Fitting a minibinder to a thiol-disulfide oxidoreductase

How do you cover a greasy surface that has charged side chains all around it? That is the problem at this site on a thiol-disulfide oxidoreductase from Actinomycetes. Its helices present phenylalanine, leucine, valine and isoleucine close to arginine and lysine, so a binder has to bury the hydrocarbon while leaving the polar groups either water or a partner. All structures and binding effects described here are computed predictions, not measurements.

Target sequence: MSGTLFFDGKCGMCTRSRDFLLKLNRTGELHTEPLQTPGTSERLGIPDSALMDAVRWLDSNGDVYAGAEAANAAVSAALGTRIPLTVYRIPGIRSLEDAVYRWVADHRYRLPGTTPYCESHPVSC

Starting minibinder, 93 residues: EINYTDEMWKIFLNYAKEMEKSSEEELPSILKNFLRDAESNFFSFLAAGPDEDPFYFTMFYFPLKINFLGFYFWMKKEKKKEKKGGGHFPFFN

Modelled complex:
Amino acid sequence: MSGTLFFDGKCGMCTRSRDFLLKLNRTGELHTEPLQTPGTSERLGIPDSALMDAVRWLDSNGDVYAGAEAANAAVSAALGTRIPLTVYRIPGIRSLEDAVYRWVADHRYRLPGTTPYCESHPVSC
Amino acid sequence: EINYTDEMWKIFLNYAKEMEKSSEEELPSILKNFLRDAESNFFSFLAAGPDEDPFYFTMFYFPLKINFLGFYFWMKKEKKKEKKGGGHFPFFN
Repeated sequence: MSGTLFFDGKCGMCTRSRDFLLKLNRTGELHTEPLQTPGTSERLGIPDSALMDAVRWLDSNGDVYAGAEAANAAVSAALGTRIPLTVYRIPGIRSLEDAVYRWVADHRYRLPGTTPYCESHPVSC
Repeated sequence: EINYTDEMWKIFLNYAKEMEKSSEEELPSILKNFLRDAESNFFSFLAAGPDEDPFYFTMFYFPLKINFLGFYFWMKKEKKKEKKGGGHFPFFN
């Protein structure tokens, strides 16, 4: 389950979450890039106007996931198990996780975090 | 320095593997053991004095418990199918 998680590199909380996920990367199959990487809109097939709406997961097959599903796919890749993604797809749990994700994403710049990735790595953004 | 995050993932994965190998009748006991060990590890993390408690709880500990509960109900359903001659997809490589 190899893939790349695209996160908001101008968001401190999002960067902190990305750093946390990399600590979980037991398999080495979880890779990360900022959504701000030039050409990402074309690479993912997502318009610039919608690109920053949610994190994205691009798997080795070229399939693109968004939001809570992308987060669960990334954790599944890091751990080498399908459990997080399978559980996410249970309808009641999906609805709950989507709602929590949407609230967090809507408030992401007000939540505590770390130095934004794009500040620390300006060339990548 | 103790890596509470890595220990929590070990607890999750080890008990999840145990559930996959076990009978339906054993699942409630395994769930109880998971919850006990996960709570013990979390309280040890809190006792160490972390300044990231809301982040750790919200982004890691709470979703981890929800995921294990979801897996428990999934496995319970799958093991009933196995008694009726069904199979299930492997969760581990």

Each design edits the binder and is compared with the parent sequence, meaning the best sequence up to that point.

1. The edit is W to I at position 9, in the first helix, where tryptophan rests against target L24, V75 and L79. It makes predicted binding much stronger, and this design becomes the parent sequence. Isoleucine keeps target L24 and L79 and trades V75 for R26. Elsewhere, binder L13 reaches target T81 and binder N67 reaches target V87, while binder T5 draws away from target F20. The bulky indole may have been keeping the two surfaces from settling together.

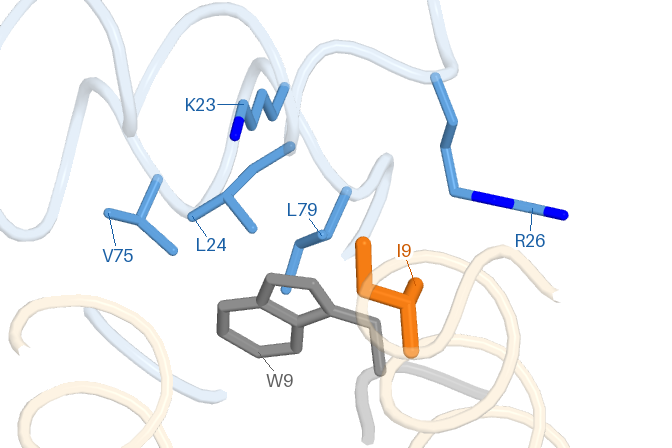
W to I at position 9, with the old side chain in gray, the new one in orange, and target residues including L24, R26, V75 and L79 in blue. These views use one predicted model apiece and draw its polar contacts as dashes; the description keeps to bonds found in a majority of the models.

2. Y to F at position 56 changes a third-helix tyrosine that lies against target R16, S17 and F20 and hydrogen-bonds to S17 and the backbone of target M13. The mutant is classified as roughly affinity-neutral in the prediction, so the parent sequence stays. Phenylalanine keeps the packing without the hydrogen bonds, which suggests that they bring little net gain over bonds to water.

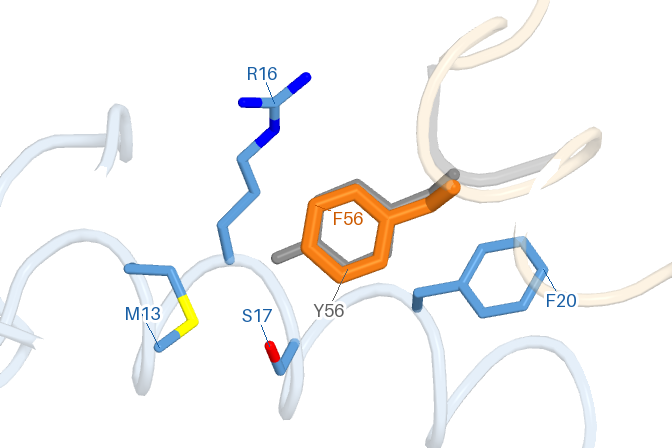
Y to F at position 56, beside target M13, R16, S17 and F20.

3. N to Y at position 93 replaces the binder's C-terminal residue, which only grazes target M1 and G80. The substitution is predicted to be about neutral for affinity and is not kept. Tyrosine contacts target M1, G80, T81 and R82 and forms a backbone hydrogen bond with G80, but binder W74 loses target I90. The changes may offset each other, or contacts at a chain end may be worth little.

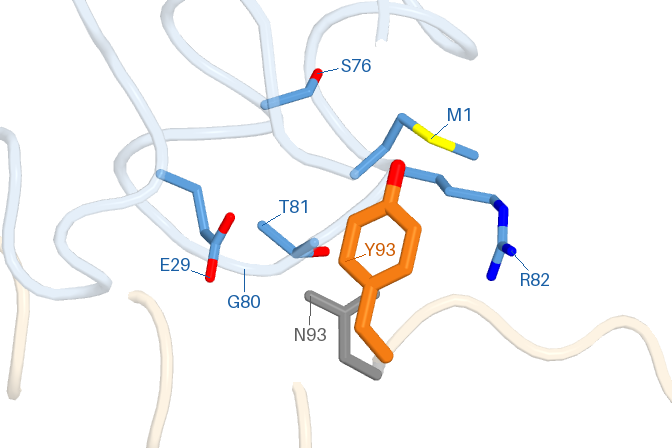
N to Y at position 93, near target M1, G80, T81 and R82.

4. Y to M at position 56 replaces the tyrosine that contacts target R16, S17 and F20 and hydrogen-bonds to target M13 and S17. This makes modelled binding stronger, and M56 joins the parent sequence. Methionine retains the packing partners and drops the hydrogen bonds. Since phenylalanine does that too without a gain, the likely advantage is a flexible chain that fits more comfortably than a rigid ring.

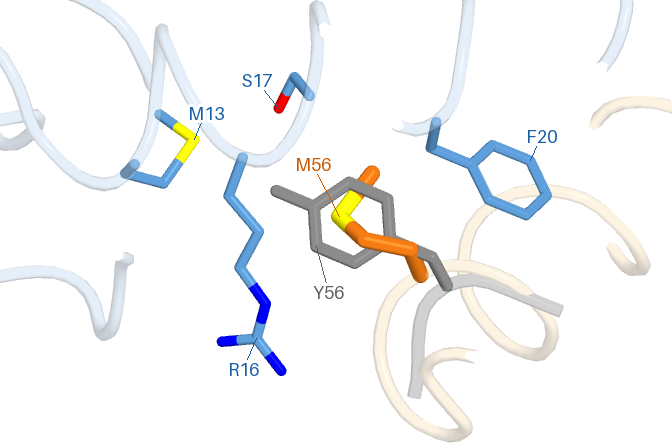
Y to M at position 56, with target M13, R16, S17 and F20.

5. F to L at position 57 alters the next residue along, which has only glancing contact with target F20. The computed classification is affinity-reducing, so F57 stays. Leucine is just as marginal against F20, and the contacts do not explain the loss. The ring could be supporting the binder's own fold.

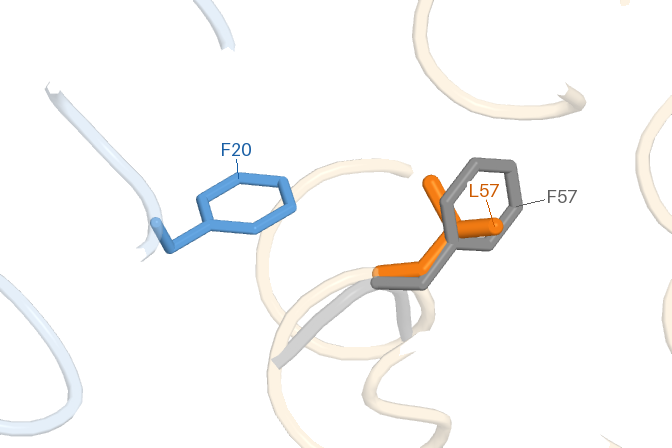
F to L at position 57, near target F20.

6. F to L at position 60 changes a third-helix ring that sits against target F20 and L24. The substitution reduces predicted affinity for the target and is dropped. Leucine holds F20 but misses L24. Binder L13 also loses target T81, although binder N93 gains packing and a backbone hydrogen bond with target G80. The smaller side chain probably cannot span this hydrophobic patch.

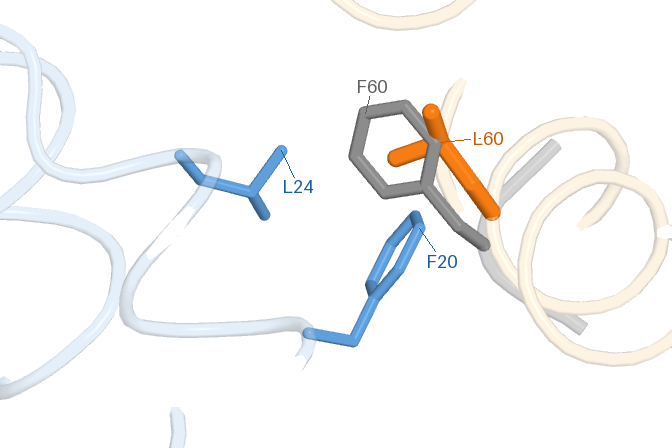
F to L at position 60, facing target F20 and L24.

7. A to S at position 16 adds a hydroxyl to a first-helix residue that just brushes target I83. Expected binding is about the same, and the parent sequence keeps alanine. Serine makes similarly faint contact, so the position seems too lightly engaged for this small change in polarity to matter.

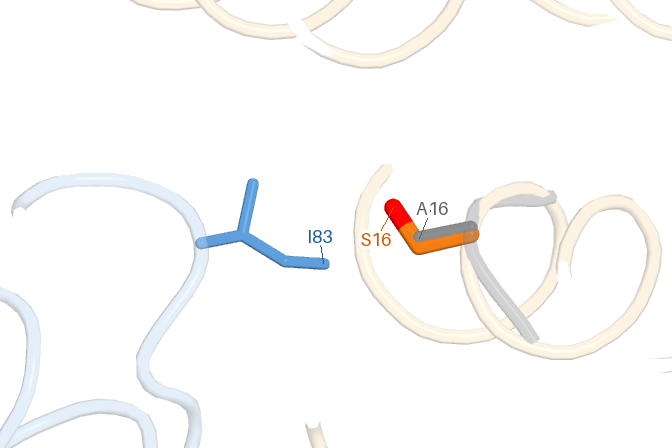
A to S at position 16, near target I83.

8. N to V at position 67 replaces a third-helix asparagine that contacts target V87. This mutant is predicted to be roughly affinity-neutral and is not carried forward. Valine meets the same target residue. A compact side chain apparently suffices here, whether polar or nonpolar.

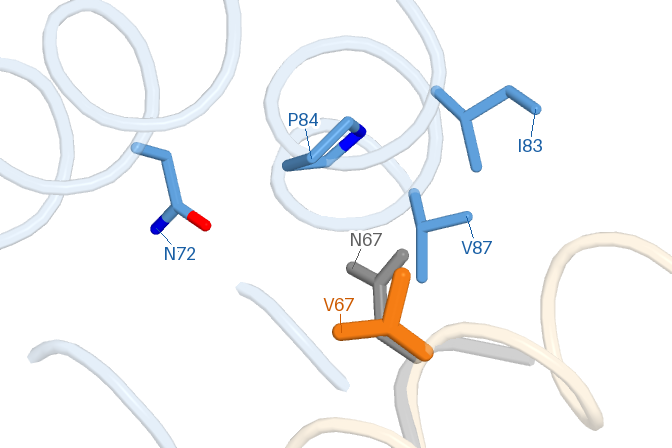
N to V at position 67, among target N72, I83, P84 and V87.

9. F to Y at position 55 adds a hydroxyl to a third-helix ring lying against target R16. The substitution is essentially neutral for computed affinity, so F55 remains. Tyrosine keeps R16 and also reaches target P112. The shared ring probably does the useful work, with little added by the longer reach.

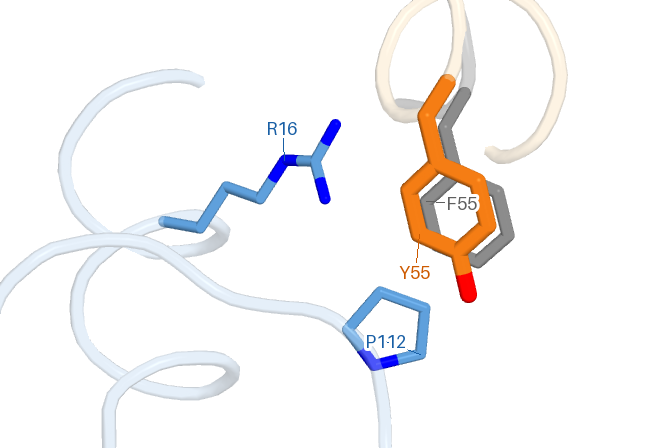
F to Y at position 55, beside target R16 and P112.

10. G to E at position 70 changes a third-helix glycine that is only just within reach of target V87, I90 and I93. The edit makes predicted binding weaker, and glycine stays. Glutamate contacts V87 and I93 but brings its negative charge close to target E97. Binder N67 also loses target V87, and binder F91 loses its packing against target R82. Repulsion and the cost of putting a carboxylate among hydrophobic groups are both plausible causes.

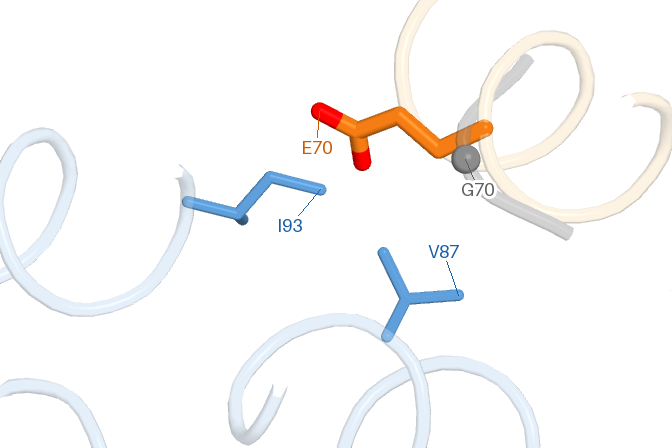
G to E at position 70, facing target V87 and I93.

11. F to I at position 60 again replaces the ring that bridges target F20 and L24. The prediction classifies this mutant as affinity-reducing, and the parent sequence is unchanged. Isoleucine reaches only F20, while binder M56 loses target S17 and binder F92 loses target I83. Both aliphatic replacements give up L24, which strengthens the inference that the breadth of the ring matters.

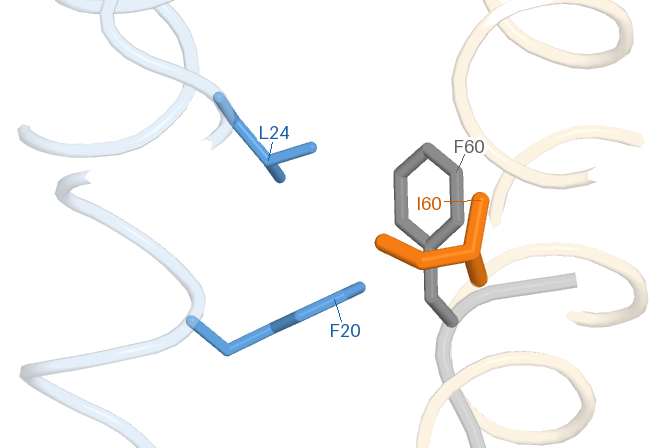
F to I at position 60, with target F20 and L24.

12. E to D at position 52 shortens an acidic loop residue that skims target K23. The substitution has little effect on modelled affinity and is not adopted. Aspartate does form a salt bridge with K23. Such a pairing on a loop has to compete with water and restricts movement, which may cancel its benefit.

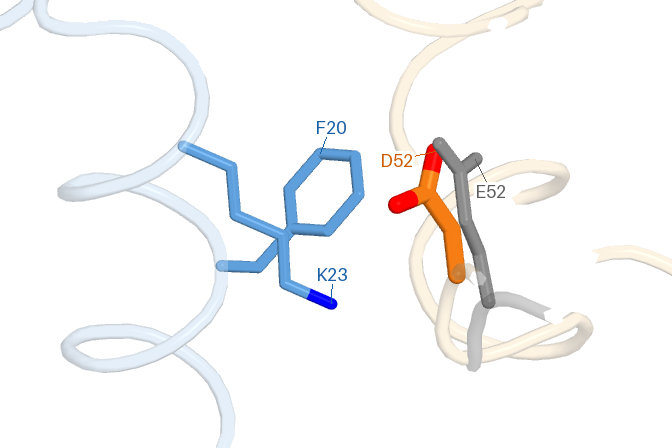
E to D at position 52, near target F20 and K23.

13. F to W at position 92 enlarges a ring in the binder's tail that rests on target T81 and I83. Predicted binding is hardly different, so F92 stays. Tryptophan keeps both partners, while binder F91 loses its packing against target R82. The larger ring seems to find no additional useful surface.

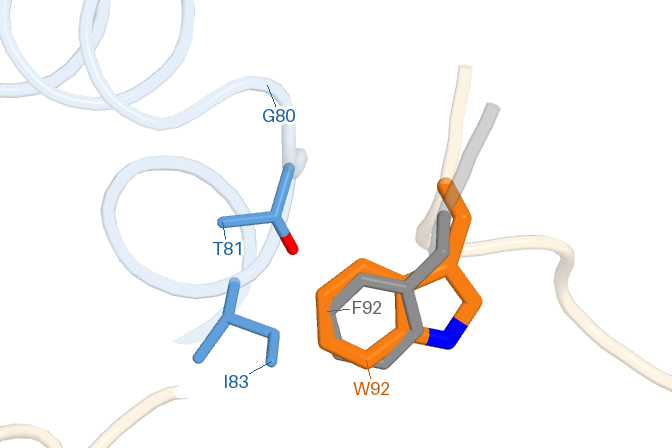
F to W at position 92, beside target G80, T81 and I83.

14. N to R at position 67 replaces the asparagine next to target V87. The computed classification is strongly affinity-reducing, and the edit is discarded. Arginine contacts target P84 and V87, hydrogen-bonds to target N72 and the P84 backbone, and forms a salt bridge with target E97, while binder F91 loses its packing against target R82. These contacts alone do not explain so large a drop. With valine tolerated here, the likely trouble is fitting a long, charged side chain into the interface and stripping its water away.

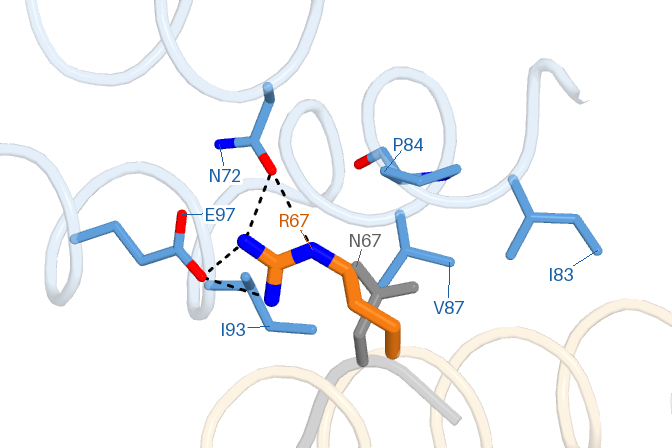
N to R at position 67, among target N72, P84, V87 and E97.

15. T to V at position 5 swaps a hydroxyl for a methyl in the first helix, where threonine lightly touches target F20 and L24. The substitution is about neutral with respect to predicted affinity, and T5 is retained. Valine settles against target F20 and K23, but this contact near the start of the helix may be too peripheral to count.

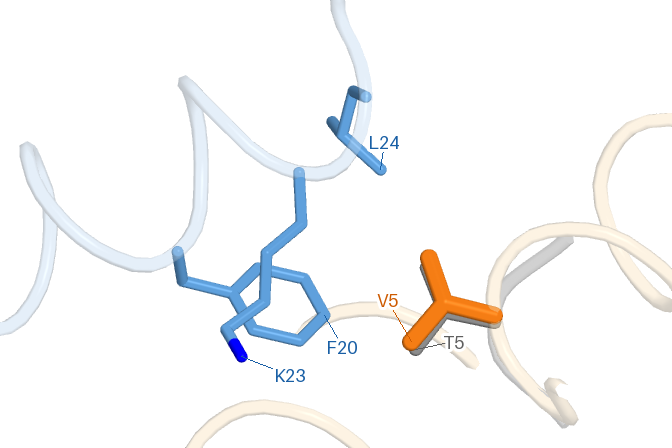
T to V at position 5, near target F20, K23 and L24.

16. I to V at position 9 trims the isoleucine that meets target L24, R26 and L79. Computed binding is much the same, so the parent sequence keeps I9. Valine holds R26 and L79 and lets go of L24. A compact branched side chain appears to matter more here than its exact length.

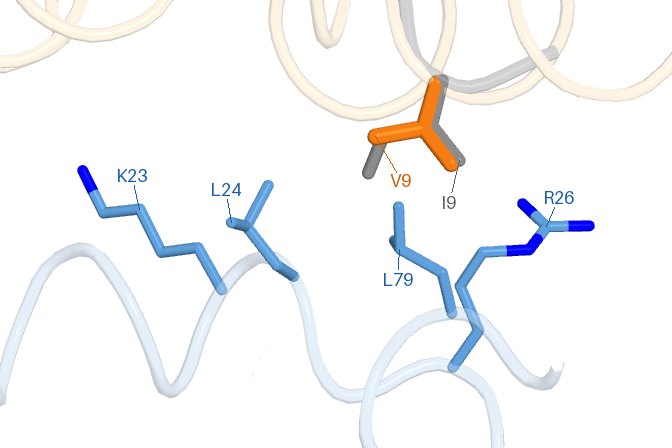
I to V at position 9, with target L24, R26 and L79.

17. P to Y at position 63 replaces a third-helix proline that has no consistent contact with the target. The mutant is predicted to be affinity-enhancing and becomes the parent sequence. Tyrosine lies against target V75 and hydrogen-bonds to target N72, although binder M56 loses target R16 and binder P90 loses a backbone hydrogen bond to target R82. The ring probably fills unused space while its hydroxyl finds a polar partner. Removing proline may also steady the helix, and this design cannot separate the two effects.

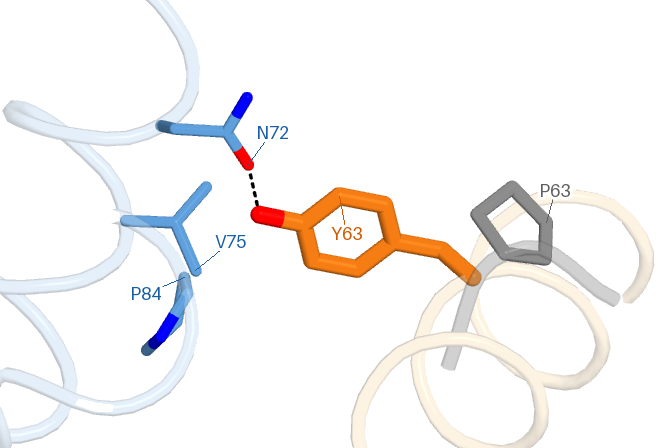
P to Y at position 63, facing target N72, V75 and P84.

The best design overall combines W to I at position 9, Y to M at position 56 and P to Y at position 63. Its predicted binding is far better than that of the start, and its interface is modelled with confidence.

Final sequence: EINYTDEMIKIFLNYAKEMEKSSEEELPSILKNFLRDAESNFFSFLAAGPDEDPFMFTMFYFYLKINFLGFYFWMKKEKKKEKKGGGHFPFFN

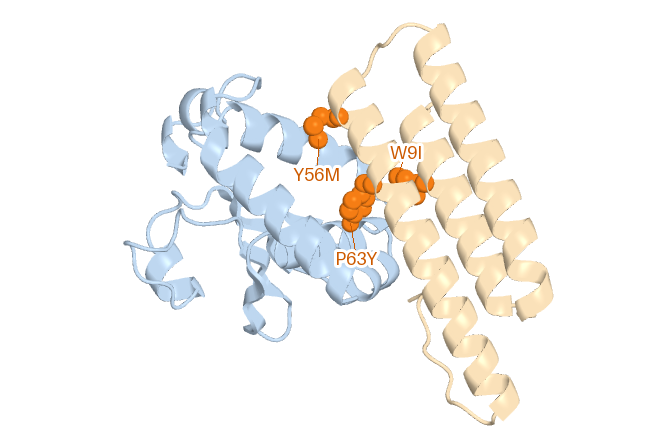
The final complex, with the target in pale blue, the binder in pale orange and the side chains that differ from the start as orange spheres.

So what does this target want? The predictions favor hydrophobic side chains sized to each spot. That means a compact branched residue at binder position 9 against target R26 and L79, flexible methionine at 56 against target S17 and F20, and phenylalanine at 60 across target F20 and L24. At 63 they favor tyrosine, which serves both target V75 and N72, and at 57 they prefer phenylalanine to leucine despite its faint contact. Binder F12, F71, W74 and F91 cover the patch around target I83 and T86, with F91 adding backbone hydrogen bonds, though no edit tests these positions.

The predictions also favor a compact residue at binder position 67. They argue against arginine there, glutamate at 70, tryptophan at 9 and smaller aliphatic residues at 60. Extra contacts at the edges and in the tail bring little expected gain, and a new salt bridge or hydrogen bond is not enough by itself to improve predicted binding.